# Side-chain changes in a minibinder against a bacterial GrpB family protein

The target was a bacterial protein of the GrpB family.

Target sequence: MKIIIEPANPSWPDDFQRLKPQLLALSPPGAYAHHIGSTAVPGLAAKDIIDIQITVDDLTQVDPAGFLATGHRQSEHTSDHCPPGMDLAPHDLAKLLFVATTPRRAHIHIRQRGAFNQQFPLLMRDYLRAHPVTTGAYELIKQRLAGFFPEDQDAYYDIKDPVFDIIHDGAREWAERTNWKEPQPD

The design began as a 92-residue minibinder.

Starting sequence: SEEQEELFEKLLDNFNEADFAVAPYPDDPEYVKVRAEFFEVAKEAYRKFERGEDISEELEKMRELMNRARELLRKNPDAEEALKILNSGKEL

Structure prediction before any mutation:
């Protein structure tokens, strides 16, 4: 329950790769995976939790029994937040979230191909990989939040989420300038 | 039953830990097939248990698939740690 920001660990990409085959075996045919979040950005300090995005064509085709059978807990969160100032339809924010603890702590985000919330984390990852000043500032913000709110997940995310929205606004302009496309599955 | 639930969880935890240790490079298509079959059986066991049904058949299939995994991993020198983990569950 305590929020701990750890130095970047070069094994985080390997941990993603070790989790991927099981998660895809539990997913509908045609699903694919990306390593997302701070652990997918080289050099970025983060919580020691692997964020994995599974992209599916249709969330209703996901059978939660497989994830539950493997000891993963299903989160109550079935929607991502809508960034302030945007008016997004429910299908652009819908998700399933599973929390894994063993053998490796992970958050498994299942989102629909092409939805706003499916594209958002991919763009953010690629943007942070390409923008070391933004990444450094983001790192410092996370470390300060963990220092001020080590036992308060709600306060931590209440502030971190709009920080993502600020960074994402710049990332969207970058995506337009560079003609960014969804990266190949990881 | 409580005994079946406990055994299911132990088999599943043992296989999960071993499978994590064999990744990211199970190049063997036969192992990939065993992984897929194992999780399909585990999913069915979970559903049947939630309905109050007996899962003896599924538990036996899980054991059989774990034995197949051990056979395949013995042939793979890069899977030494995974095989060690899987063998620790042999008496389950």

The target site comprised a helical stretch from Asp15 to Leu26, a second from Ala65 to Thr70, and the loop residues Asp63, Thr102, Pro103 and Arg104. The binder faced it with helix 1, helix 2 and the loop between them. All structures and binding outcomes here were predicted, not measured. Each variant was compared with the parent sequence, the best design up to that point.

## Contacts across both binder helices

The first variant was L12Y + N16D + F39R. Binder Leu12 had rested on target Ala69 and Thr70, Asn16 had hydrogen-bonded to target Gln22, and Phe39 had covered target Gln22, Leu26 and Thr70. The variant ranked far worse and could not be placed reliably on the target. An arginine beside nonpolar Leu26 or the loss of the asparagine's hydrogen-bond donor may have hurt, but the effects could not be separated.

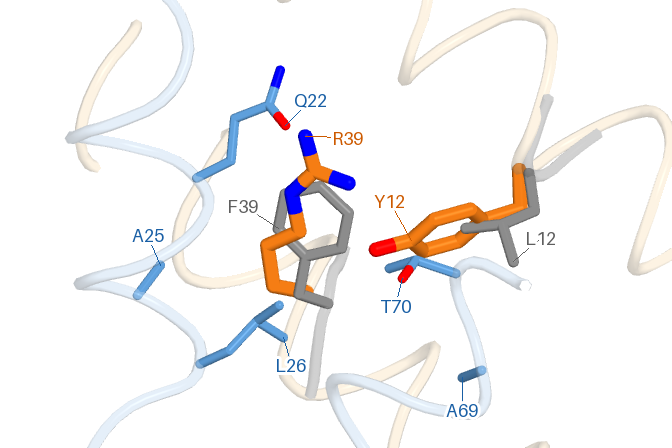
F39R and L12Y near target Gln22, Leu26, Ala69 and Thr70, with old side chains gray, new ones orange and target residues blue. Here and below, any dashes link polar atoms that lie close in one sampled model; only those that persist from model to model count as bonds in the text.

Next came E17K + A23G + K43R. Binder Glu17 had grazed target Pro103, Ala23 had met target Arg18 through packing and a backbone hydrogen bond, and Lys43 had lain against target Ala65 and Gly66. The combination was predicted to strengthen binding and became the parent sequence. Lys17 and Gly23 made only marginal contact, whereas Arg43 kept Gly66, formed a salt bridge with target Asp63 and hydrogen-bonded to the target Leu26 backbone. Arginine's reach and multiple donors offered a plausible explanation, though no substitution was tested alone.

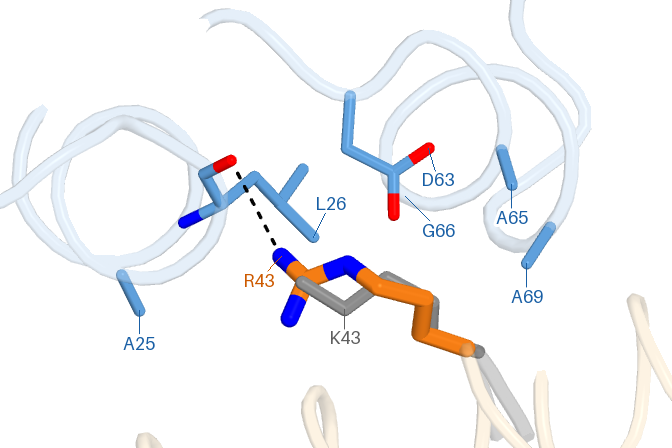
K43R among target Leu26, Asp63, Ala65 and Gly66.

## The end of helix 1 and target Arg18

F20W + G23Q + A42V enlarged three binder residues. Phe20 had nestled among target Asp15, Arg18, Leu19, Pro103 and Arg104, with a backbone hydrogen bond to Arg18. Gly23 and Ala42 had only brushed target Arg18 and Ala69, respectively. This variant ranked worse. Trp20 kept the same neighbours and Gln23 gained a backbone hydrogen bond to Arg18, but binder positions 20 and 21 lost theirs. The added bulk may have displaced the end of the helix.

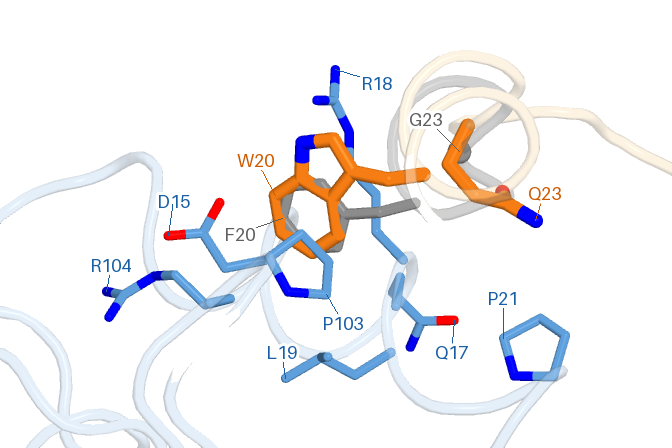
F20W and G23Q near target Arg18, Leu19, Pro21 and Pro103.

F20I alone replaced the ring in that same pocket with a branched aliphatic group. It was predicted to weaken binding greatly, and no dependable complex emerged. Hydrophobicity alone seemed insufficient where a flat ring had lain among leucine, proline and the long stems of arginines.

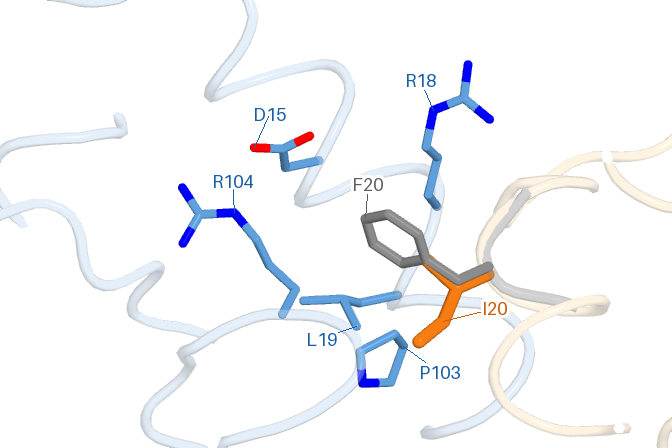
F20I overlaid on the parent pose, with target Asp15, Arg18, Leu19, Pro103 and Arg104.

## Helix 2 and the adjoining contacts

Y46W changed a binder tyrosine that had spanned target Ala65, Leu68 and Ala69. The variant was predicted to bind worse. Trp46 touched Gly66 in place of Leu68, the binder shifted, and the backbone hydrogen bonds from binder Phe20 and Ala21 to target Arg18 disappeared. Accommodating the wider indole probably disturbed the far end of the interface, despite some new loop contacts.

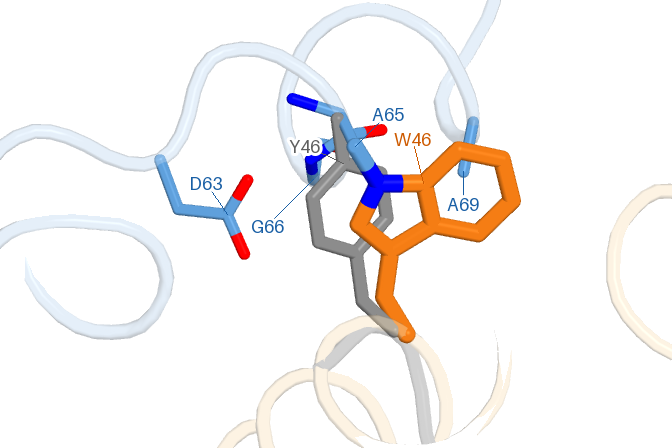
Y46W near target Ala65, Gly66 and Ala69, with the old binder overlaid on the new pose.

Binder Arg35 had leaned on target Pro21, and R35W put an indole there. This ranked far worse, leaving the binding mode unresolved. Aromatic rings often stack well on proline, but this position may have needed a flexible or charged side chain.

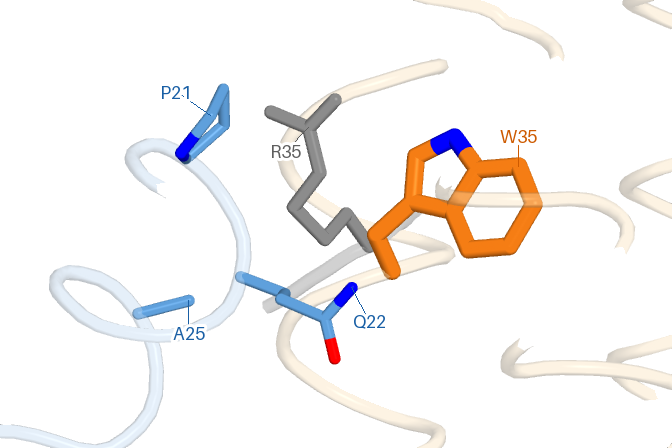
R35W beside target Pro21, Gln22 and Ala25.

R35Y offered target Pro21 a smaller, more polar ring in place of the same arginine. It too was predicted to be severely damaging, with no trustworthy placement. That supported the inference, although one packing contact hardly explained so large a loss.

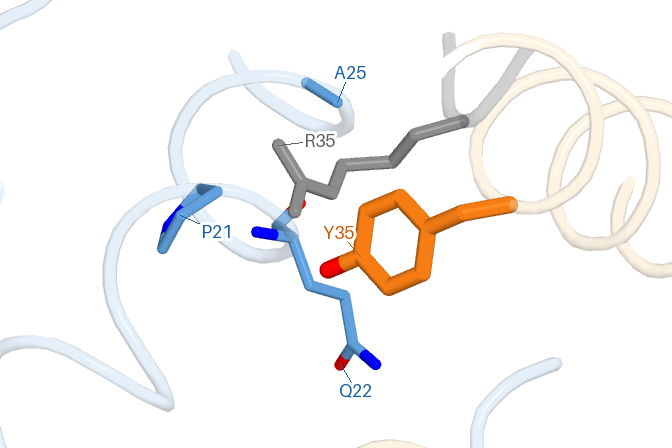
R35Y beside target Pro21, Gln22 and Ala25.

F20V + A36E + R43K altered binder Phe20 in its pocket, Ala36, which had no steady target contact, and Arg43, the partner of target Asp63. The result ranked worse. Val20 retained target Arg18, Leu19 and Pro103 but lost Asp15, Arg104 and its backbone hydrogen bond. Lys43 lacked the salt bridge, and Glu36 just skimmed target Ala25. Either an underfilled pocket or the missing charge pair could have contributed. Since this valine variant still docked, branching alone was unlikely to explain the F20I result.

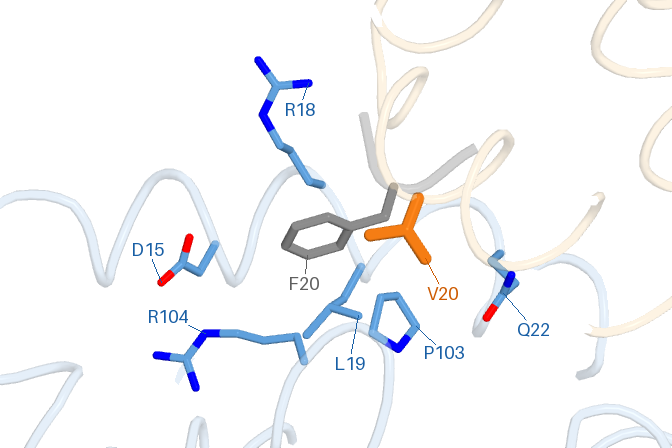
F20V with target Asp15, Arg18, Leu19, Pro103 and Arg104.

In A21D + R35Y + R43L, the replaced binder residues had supplied a backbone hydrogen bond to target Arg18, the contact with target Pro21 and the salt bridge to target Asp63, respectively. Predicted binding was far weaker, and the pose was uncertain. Leucine could not pair with Asp63, but R35Y had been as damaging alone, so the other substitutions could not be judged.

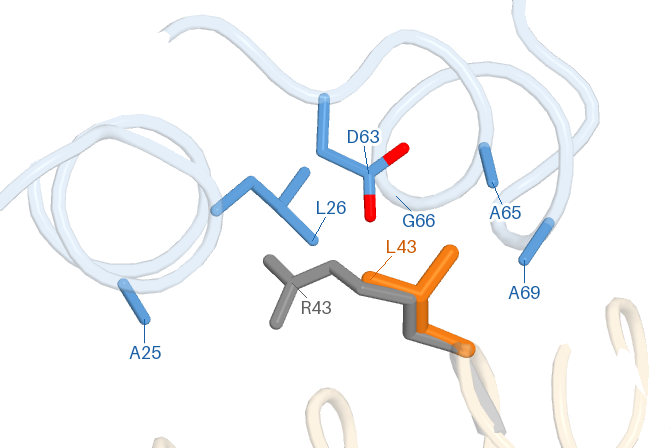
R43L overlaid on the parent pose, near target Leu26, Asp63, Ala65 and Gly66.

F39I removed the binder ring lying over target Gln22, Leu26 and Thr70. It ranked far better and was carried into the parent sequence. Ile39 contacted only Leu26, and binder Lys17 settled against target Pro103. Meanwhile, binder Arg43 lost its hydrogen bond to the target backbone and Tyr46 lost target Ala65. The contacts did not readily explain the gain; perhaps isoleucine's compact shape let the helices seat more comfortably.

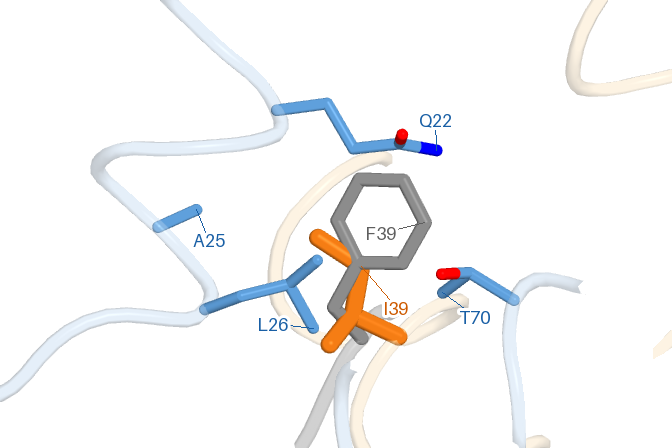
F39I facing target Gln22, Ala25, Leu26 and Thr70.

## The central contacts and the charged edge

D19Y + F20Y + I39L involved binder Asp19, loosely near target Arg18 and Gln22, along with Phe20 in its pocket and Ile39 on target Leu26. The variant was predicted to bind far worse and gave no credible complex. Crowding by the tyrosines or leucine's different branching could have been responsible.

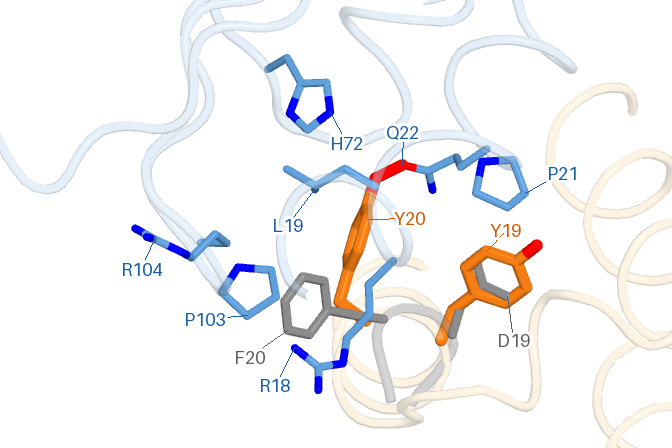
F20Y and D19Y near target Arg18, Leu19, Gln22 and Pro103.

R47K exchanged one positive side chain for another where the binder formed a salt bridge with target Asp63. It was predicted to be tolerated, ranking about the same, and was not adopted. Lys47 kept the bridge and added contact with target Ala65, while binder Lys17 lost target Pro103. Charge appeared to matter more here than the group carrying it.

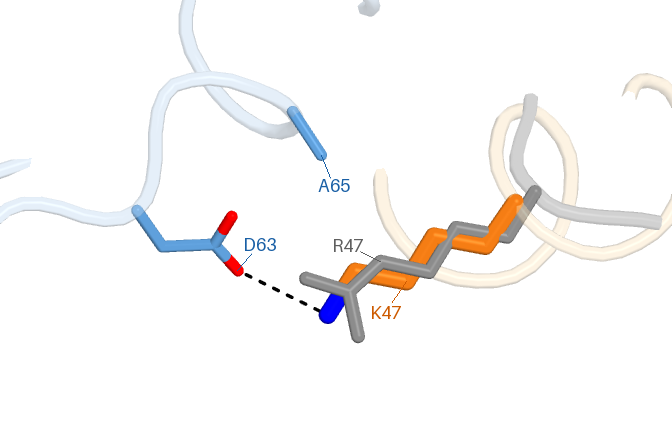
R47K with target Asp63 and Ala65.

## Helix 1 along the target loop and Thr70

K17F replaced the binder lysine resting on target Pro103. It ranked far worse, with no well-defined docking. Both glutamate and lysine had been accommodated here, suggesting that a flexible polar side chain suited this edge better than a rigid ring.

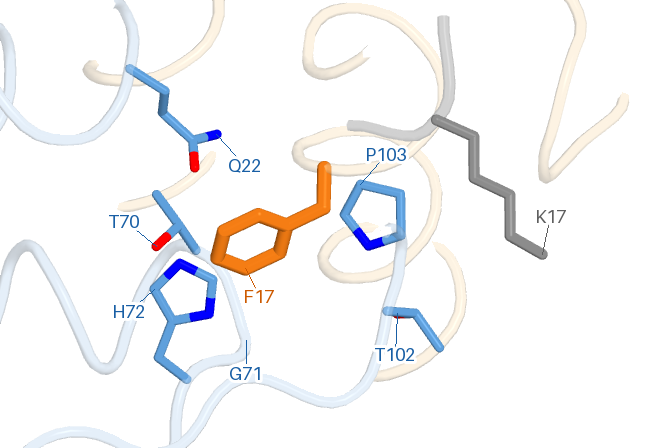
K17F overlaid on the parent pose, near target Thr70, His72, Thr102 and Pro103.

F20H swapped the binder's phenyl ring, held between target Arg18, Leu19 and Pro103, for an imidazole. This was predicted to weaken binding sharply, and the complex became uncertain. Flatness was apparently insufficient too: the pocket seemed to favor a nonpolar ring of phenylalanine's size.

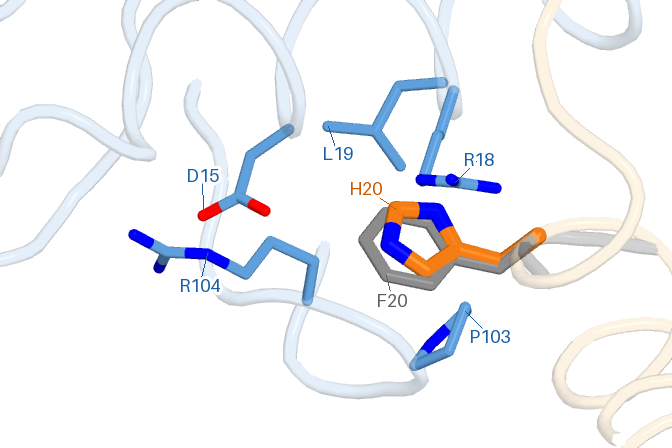
F20H overlaid on the parent pose, with target Asp15, Arg18, Leu19, Pro103 and Arg104.

L12W + D19P + F20M changed binder Leu12, now touching only target Thr70, the lightly engaged Asp19 and the pocket residue Phe20. The variant ranked far worse and found no reliable placement. Proline could have distorted helix 1, but the bulky tryptophan and the missing phenyl ring were also candidates.

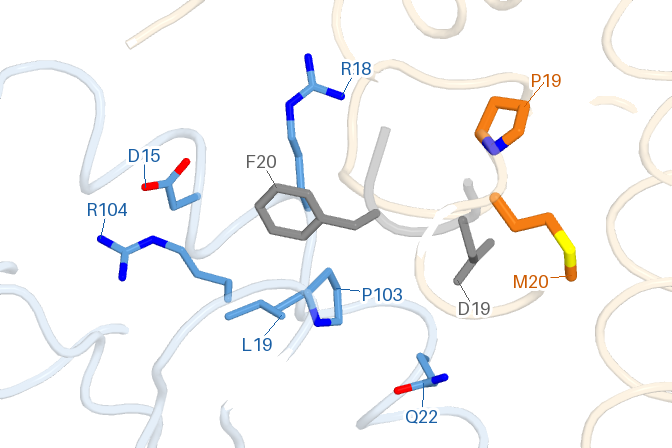
F20M and D19P overlaid on the parent pose, near target Arg18, Leu19, Gln22 and Pro103.

L12M substituted the same binder leucine, beside target Thr70, on its own. It was predicted to be advantageous and was kept. Met12 reached both Ala69 and Thr70, binder Phe8 joined it on Ala69, and binder Asp19 hydrogen-bonded to target Gln22. A flexible, unbranched chain probably followed this shallow surface more closely.

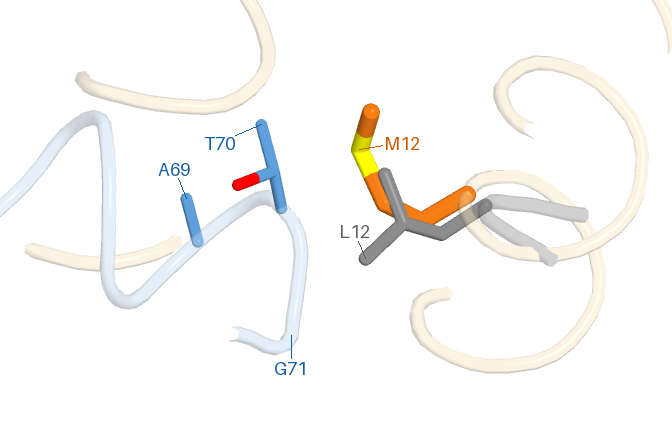
L12M against target Ala69, Thr70 and Gly71.

## The resulting interface

The best design carried L12M + E17K + A23G + F39I + K43R. It ranked far better than the start, with a confidently predicted interface.

Final sequence: SEEQEELFEKLMDNFNKADFAVGPYPDDPEYVKVRAEFIEVAREAYRKFERGEDISEELEKMRELMNRARELLRKNPDAEEALKILNSGKEL

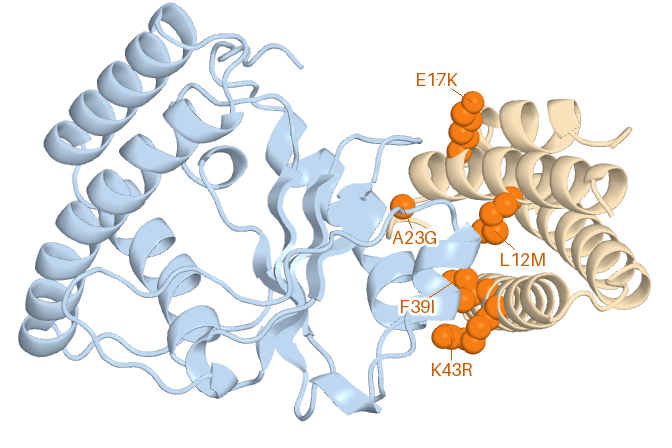
The final complex, with the target pale blue, the binder pale orange and side chains that differ from the start as orange spheres.

The predictions favored phenylalanine at binder position 20, filling the pocket around target Arg18, Leu19 and Pro103, with the backbone at positions 20 and 21 hydrogen-bonded to Arg18. They favored isoleucine at 39 against target Leu26, methionine at 12 over target Ala69 and Thr70, and tyrosine at 46 along target Ala65, Leu68 and Ala69. Among polar residues, the preferred arrangement kept binder Asn16 and Asp19 beside target Gln22, Arg35 on target Pro21, and positive charges facing target Asp63: arginine at 43, and arginine or lysine at 47. The predictions argued against replacing binder Phe20, introducing the tested aromatic rings at 17 or 35, or enlarging Tyr46 to tryptophan.